Fitting a nanobody to a helix-turn-helix regulator from Actinocrinis

A patch of leucine and methionine side chains, bordered by charged residues and exposed backbone, poses a familiar chemical problem. A binder has to cover the nonpolar surface without crowding it, while offering hydrogen bonds to any polar groups it shields from water. Here such a patch lay across the helices and loops of a helix-turn-helix transcriptional regulator from Actinocrinis, and the binder was a nanobody of 114 residues.

Target sequence: MSSSADDSGSREGAAAHRLGAALRLRRLEMGLSQRQLARLIGLSAHSNLGDYERGQRIPPGDIVVACEQLLSVEPDYLQALRREALSERARRLCSIYDTAARPAIRRSPD

Starting nanobody: QVQLVESGGGLVQAGGSLRLSCAASGSLSSNYTMGWYRQAPGKQRELVAAIFNNGLLVYADSVKGRFTLSRDNAKNTVYLQMNSLKPEDTAVYYCNVNQYGSYWGQGTQVTVSS

Predicted complex (target, then binder):
Amino acid sequence: MSSSADDSGSREGAAAHRLGAALRLRRLEMGLSQRQLARLIGLSAHSNLGDYERGQRIPPGDIVVACEQLLSVEPDYLQALRREALSERARRLCSIYDTAARPAIRRSPD
Amino acid sequence: QVQLVESGGGLVQAGGSLRLSCAASGSLSSNYTMGWYRQAPGKQRELVAAIFNNGLLVYADSVKGRFTLSRDNAKNTVYLQMNSLKPEDTAVYYCNVNQYGSYWGQGTQVTVSS
Repeated sequence: MSSSADDSGSREGAAAHRLGAALRLRRLEMGLSQRQLARLIGLSAHSNLGDYERGQRIPPGDIVVACEQLLSVEPDYLQALRREALSERARRLCSIYDTAARPAIRRSPD
Repeated sequence: QVQLVESGGGLVQAGGSLRLSCAASGSLSSNYTMGWYRQAPGKQRELVAAIFNNGLLVYADSVKGRFTLSRDNAKNTVYLQMNSLKPEDTAVYYCNVNQYGSYWGQGTQVTVSS
């Protein structure tokens, strides 16, 4: 696992990896395969779960809500990690952009 | 706090059947998963069957087609019908409720003689 503020080649950082790790741990604690969980939450392509669990992609909000409900995790726990991951992505993008230009407008996630 | 009362274990010959039941009581949420896990000596605990809040059922590949999980929602009770039992099904079977944490039964021994 690689995390660096300057690693623009990695689309996601430490918070996305924490979210992915939390998803994977909870799935495994319940004894579910990725294919089984994908079916339970209505995903047609279970390969996306692999990317989410490895922190390569940030899951959509509706997927995180479904996971919280089906995996019976603490309310808002996974969603808070998702918000942190999106904020982290926005800060990384703003840091890259601010080295050259001076727009006053910033929004998460850009 | 959740209490689980398990019953139905025992000794049975290979090819036979047993039916496990588990009744849950206490502070049950509207969103809980209920099912059965098992642990044989020297092995890790594994999921056998679970029914999720959305009504979908999950079975371990090793028991699919032989075991049937059902739920009586009015009684917060699950039943595991185990048919065509094999010696490798010998284990302690644990009822589980998952609702913002896991609750476990005390376990019931299932022994399948060859």

Residues are numbered sequentially along each chain, without an antibody numbering scheme. All complexes were computer models, so both structures and binding outcomes are predictions rather than measurements.

In the starting model, the binder's CDR2 residue F52 lay against the target's M30, L32, L40 and L70, and its neighbor V58 against L32, Q36 and L40. Framework residue Y37 touched the target's M30 and hydrogen-bonded to its backbone. From CDR3, N98 reached the target's R26, M30 and S72, and Y100 met the loop from S72 to P75. Every replacement below was made in the binder, and each mutant was compared with the working design, meaning the best one so far.

The first mutant was V58R, and its predicted binding trailed that of the starting design by a wide margin. Valine had fitted against the target's L32, Q36 and L40, whereas the arginine mutant yielded no reliable model of the complex. A long, charged side chain was probably ill suited to that largely nonpolar spot.

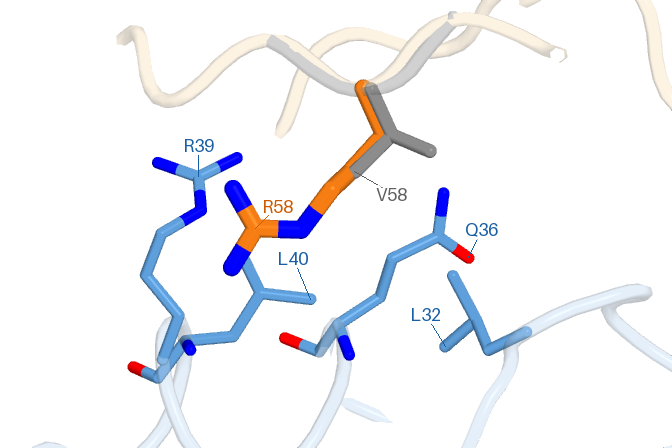
V58R, overlaid on the earlier design's pose near target L32, Q36, R39 and L40, with the old side chain gray, the new one orange and the target's residues blue. Each close-up shows one of several predicted models, with close polar atoms joined by dashes; only those that persist from model to model count as bonds in the text.

The next mutant combined V58I with N98Y, and its expected grip on the target was looser than before. No dependable pose emerged. Isoleucine added bulk beside the target's L32 and L40, while tyrosine put a large ring in place of the amide that had hydrogen-bonded to R26. Either could have been responsible.

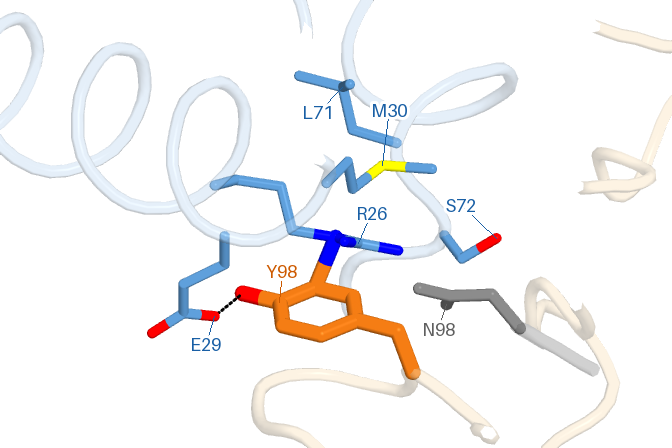
N98Y with target R26, E29, M30, L71 and S72.

For S102A, in CDR3, the prediction was essentially unchanged binding. Neither serine nor alanine made lasting contact with the target, so the hydroxyl apparently had little to contribute. The starting sequence remained the working design.

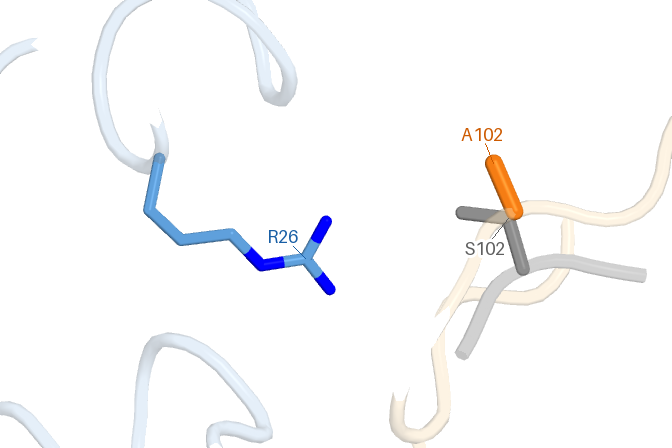
S102A with target R26.

Once N31Y and S102Q were introduced, the binder was predicted to hold the target much as before. In CDR1, N31 had hydrogen-bonded to the backbone of the target's Q69; tyrosine instead rested against Q69 and used its own backbone to bond to S72. Q102 gained a hydrogen bond to the target's E29 backbone, while the binder's L57 lost its backbone bond to R39. These exchanges brought no net benefit, and neither replacement was kept.

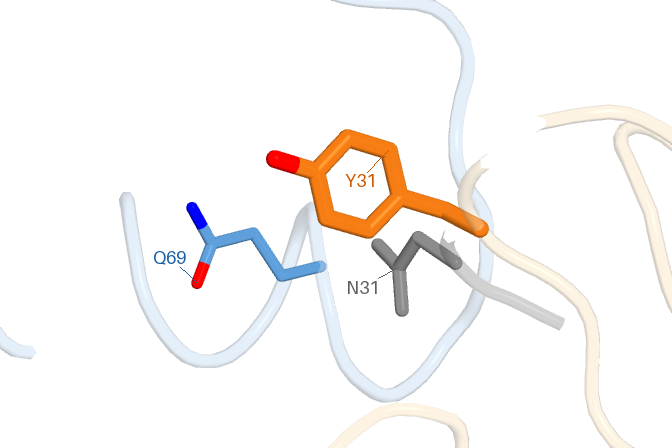
N31Y with target Q69.

Carrying N31Y and L56G, the binder was improved in predicted binding, and this mutant became the working design. Y31 again lay against the target's Q69, and the bond from L57 to R39 again disappeared. In CDR2, L56 had pressed against the target's L40, which glycine only grazed. Glycine allows backbone angles that are difficult for other residues, so it may have let the loop settle more comfortably. The earlier neutral result with N31Y pointed toward L56G, though without isolating it.

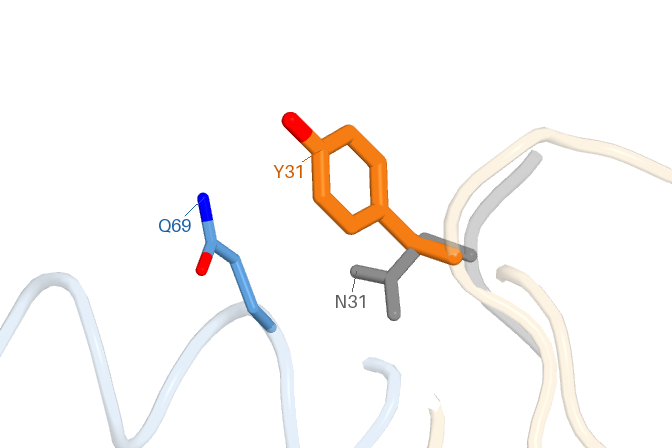
N31Y with target Q69.

With Y59F in place, the target was engaged about as well as by the working design, according to the prediction. The backbone of this CDR2 tyrosine had hydrogen-bonded to the target's Q36, which phenylalanine merely brushed. Meanwhile the binder's N53 gained a bond to the Q69 backbone. The tyrosine hydroxyl seemed dispensable, but the replacement was not carried forward.

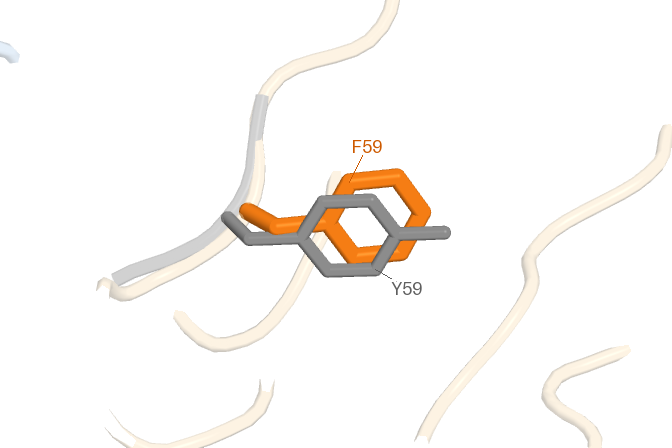
Y59F, with no target residue close enough to be drawn.

The following mutant paired T33I with N98L, and its computed binding fell behind that of the working design. In CDR1, T33 had only skimmed the target's M30 and L70, while isoleucine packed against L70 and L71. L98 lay against R26, M30 and L71 and kept its backbone bond to S72, but lacked asparagine's side-chain bond to that serine. The binder's N53 gained a bond to Q69, yet V58 and Y59 both lost hold of the target's Q36. Added nonpolar contact on one side may have come at the expense of polar bonding and the fit on the other.

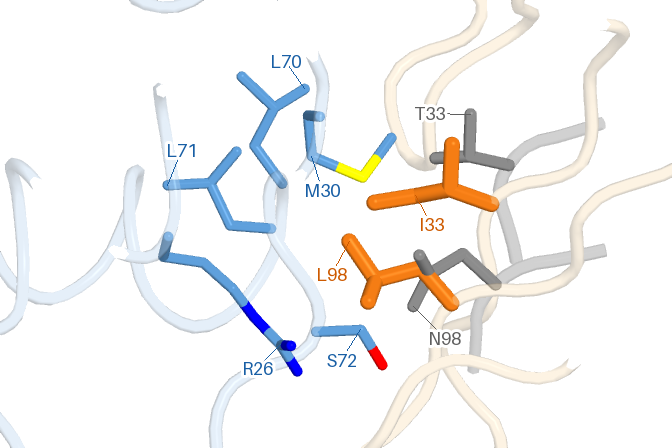
N98L and T33I with target R26, M30, L70, L71 and S72.

With T33S and G56S together, the modeled grip was looser than the working design's. S33 kept only a faint contact with the target's M30, and S56, like glycine, hardly reached L40. The larger differences lay elsewhere: the binder's Y31 left Q69, and N98 lost both its packing on M30 and its backbone bond to S72. Small changes seemed to have shifted neighboring loops, though neither could be singled out.

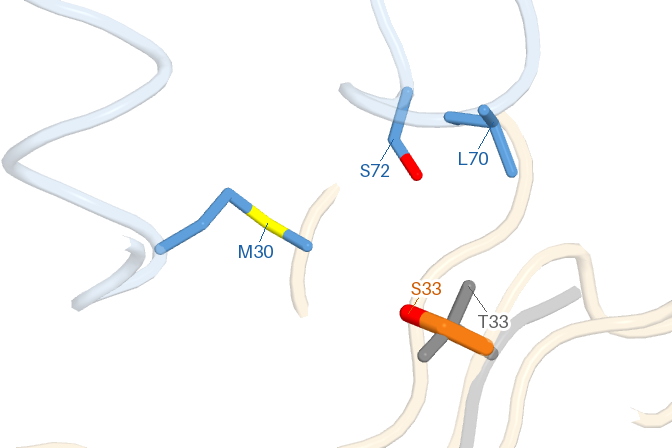
T33S with target M30, L70 and S72.

For Y100I, the prediction was improved binding, and the replacement joined N31Y and L56G in the working design. Tyrosine had lain across the target's V73, E74 and P75, whereas isoleucine sat against S72, V73 and E74. Because this replacement was made alone, the gain could be assigned to it. A compact, branched side chain plausibly fitted this stretch of loop more closely than a long aromatic one.

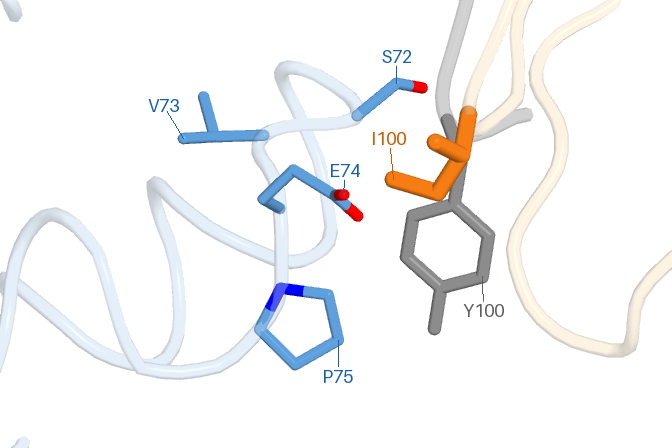
Y100I with target S72, V73, E74 and P75.

Once Y31F and V58G were introduced, the binder was expected to hold the target far more loosely, and no convincing complex was found. Y31 had no persistent target contact by this stage, while V58 still covered the target's L32, Q36 and L40. Removing the valine side chain was therefore the likelier cause, since it would leave that surface uncovered, but the pairing prevented a firm assignment.

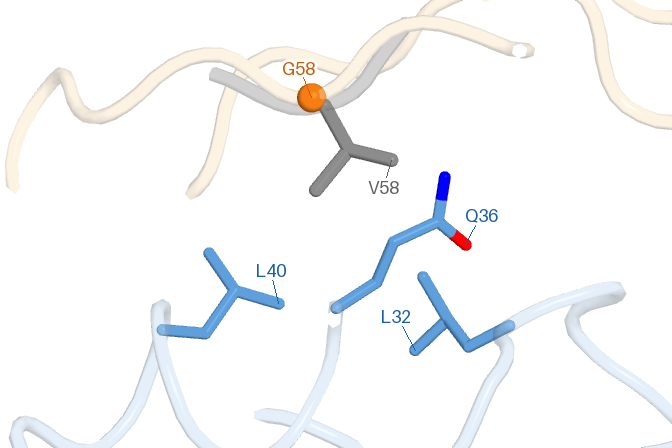
V58G, overlaid on the earlier design's pose near target L32, Q36 and L40.

Carrying F52Y and N98L, the binder was severely impaired in predicted binding and had no trustworthy pose. F52 had been surrounded by the target's M30, L32, L40 and L70, a poor environment for an added hydroxyl. Leucine, for its part, could not reproduce the side-chain hydrogen bonds from N98 to the target's R26 and S72. Both replacements had a plausible cost, and their shares remained unknown.

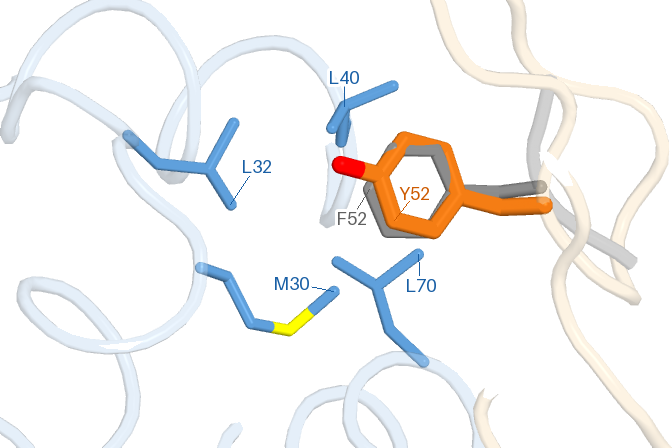
F52Y with target M30, L32, L40 and L70.

With N54I and I100K in place, the modeled engagement was far worse than the working design's. In CDR2, N54 had hydrogen-bonded to the backbone of the target's L40 and rested against L70, and an isoleucine side chain cannot make that bond. Lysine replaced the branched group lying along the target's S72 to E74. It might have been expected to pair with E74, but no reliable pose emerged to support that idea.

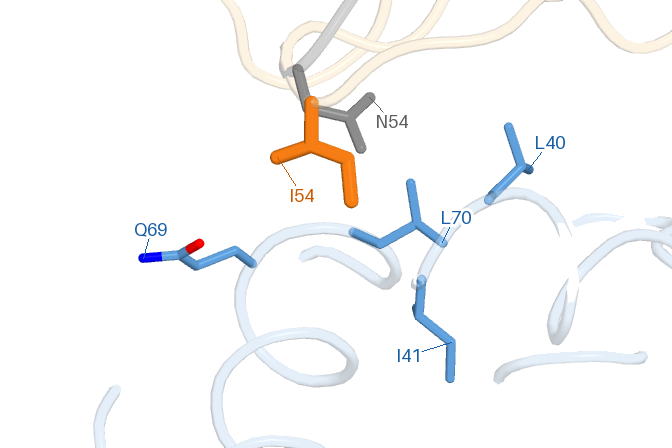
N54I with target L40, I41, Q69 and L70.

The next mutant combined Y31N with Y59T, and its predicted binding surpassed that of the working design, which it replaced. Position 31 thus returned to its original asparagine, with neither residue in steady contact with the target. T59 only grazed the target's Q36, giving up tyrosine's backbone bond. Elsewhere, the binder's N53 gained a hydrogen bond to the L70 backbone, and N98 lost its side-chain bond to S72. The replaced residues' own contacts did not explain the gain, which may have come from a subtle repositioning of CDR2.

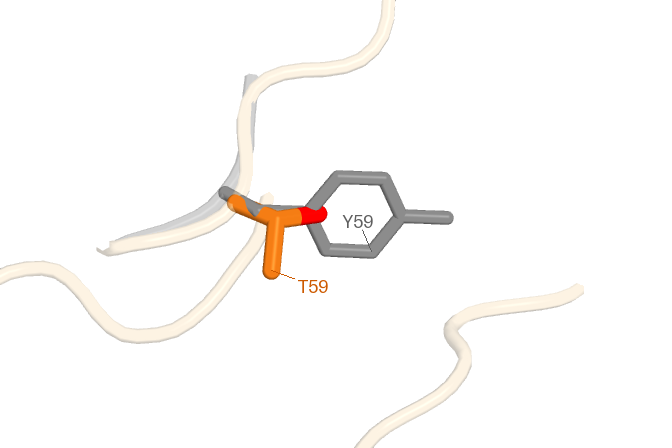
Y59T, with no target residue close enough to be drawn.

The S102T mutant had an expected grip no tighter or looser than before. Threonine just reached the target's R26, where serine had made no lasting contact, and the binder's I100 slipped away from E74. As with alanine and glutamine, this peripheral position seemed to matter little, and serine stayed.

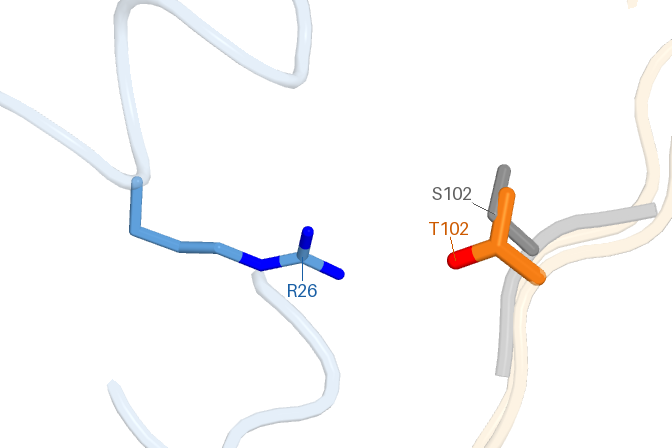
S102T with target R26.

For G56N, the prediction was greatly weakened binding. Asparagine packed against the target's L40, which glycine had scarcely touched, but the binder's N53 lost its bond to the L70 backbone and N54 lost its packing on L70. This single replacement showed that a new contact could accompany a much poorer interface. A side chain here probably displaced the neighboring part of CDR2.

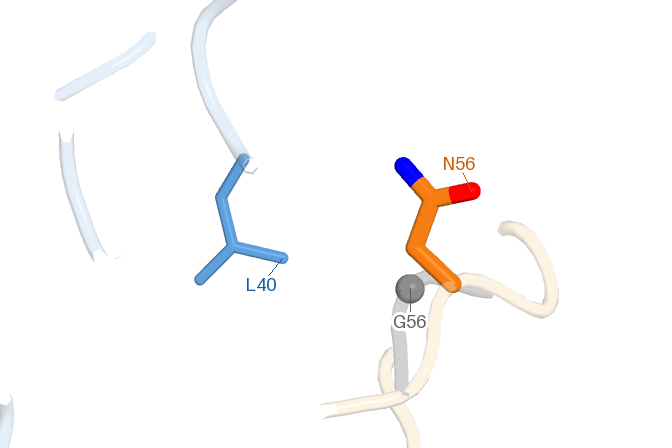
G56N with target L40.

Once T59I and Q99W were introduced, the binder was computed to hold the target more loosely. Like threonine, I59 only brushed the target's Q36. In CDR3, Q99 had been at the edge of contact with S72, and W99 bonded to it through the backbone, which required no indole ring. The binder also lost the bond from N53 to L70 and the packing of I100 on E74. Those losses may have outweighed the new bond, whichever replacement caused them.

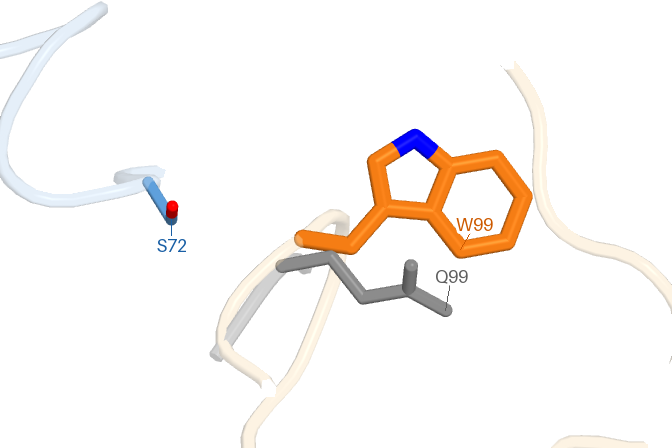
Q99W with target S72.

Carrying N54K and G56D, the binder was heavily impaired in predicted binding, with no credible pose. The pair removed the amide that bonded to the target's L40 backbone and the glycine beside it. It also brought charged groups close to the target's L40 and L70, where shedding their water would probably be costly.

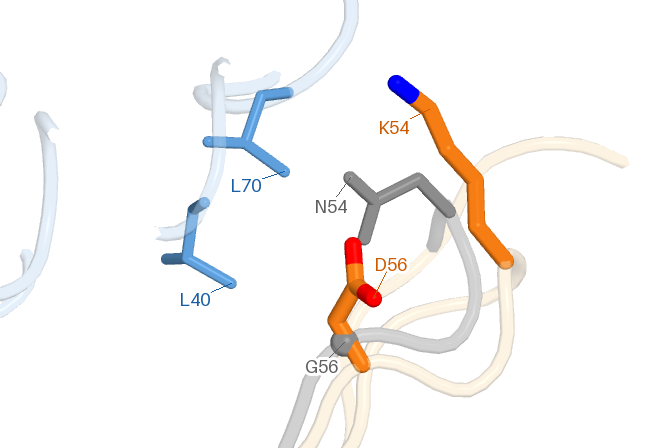
N54K and G56D, overlaid on the earlier design's pose near target L40 and L70.

With N54G and G56K in place, the target was predicted to be engaged far worse than by the working design. G54 made no lasting contact, while K56 packed against the target's L40 and took over the hydrogen bond to its backbone. The binder's N98 gained a backbone bond to S72, but the contacts of both N53 and N54 with L70 were gone. Holding L40 apparently did not compensate for letting go of L70.

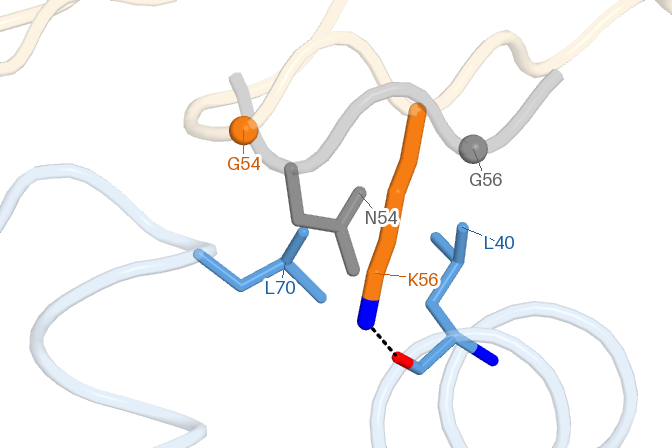
G56K and N54G with target L40 and L70.

The F52L mutant's computed binding trailed that of the working design by a wide margin, and no dependable complex was obtained. Leucine kept the nonpolar character of the position, so hydrophobicity alone was evidently insufficient. The broad, flat phenyl ring was probably needed to span the target's M30, L32, L40 and L70.

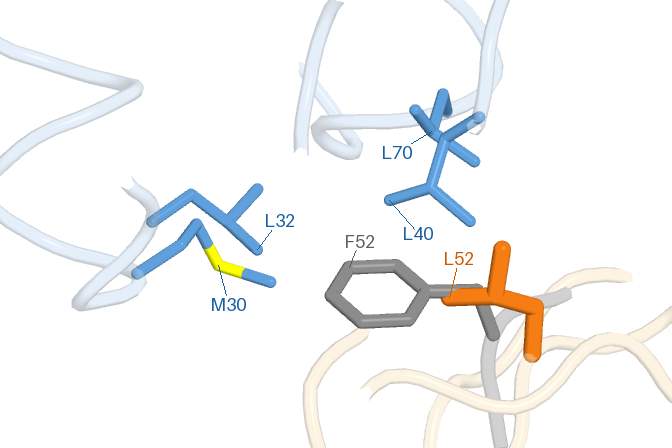
F52L, overlaid on the earlier design's pose near target M30, L32, L40 and L70.

The best design overall came from the Y31N and Y59T mutant. It differed from the start by L56G, Y59T and Y100I, and it was predicted to bind far better, with a confidently modeled interface.

Final nanobody: QVQLVESGGGLVQAGGSLRLSCAASGSLSSNYTMGWYRQAPGKQRELVAAIFNNGGLVTADSVKGRFTLSRDNAKNTVYLQMNSLKPEDTAVYYCNVNQIGSYWGQGTQVTVSS

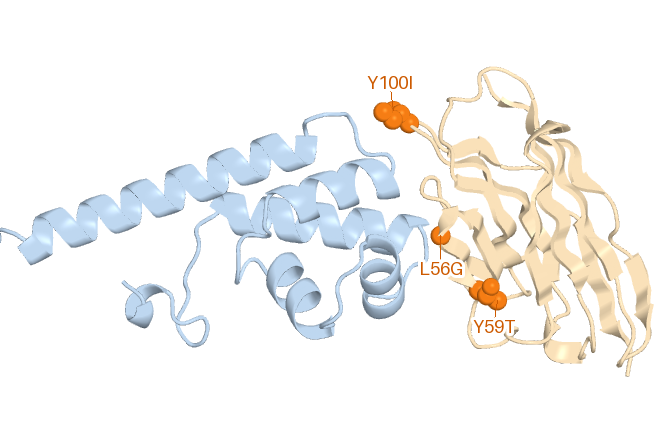
The whole final complex, with the target pale blue, the binder pale orange and the side chains that differ from the start shown as orange spheres.

For this target, the predictions favor a closely fitted nonpolar center, with the binder's F52 spanning the target's M30, L32, L40 and L70, and a small, branched V58 against L32, Q36 and L40. Framework residues Y37 and L47 complete the cover at the target's M30 and G31, although neither was varied. Around that center they favor short polar side chains: N53 bonding to the target's Q69 and L70 backbone, N54 to the L40 backbone, and N98 to R26. Glycine is preferred at binder position 56 and isoleucine at 100. Threonine at 59 belongs to the best combination without having been tested alone, and position 102 appears tolerant.

The predictions argue against a smaller aliphatic residue at binder position 52, a long, charged one at 58, and side chains at 56 that push CDR2 away from the target's L70. Less firmly, since these were tried only in pairs, they discourage adding a hydroxyl at 52, resizing V58, changing T33, or giving up the amides at 54 and 98. Above all, they disfavor gaining a contact at the rim if doing so disturbs the fit of its neighbors.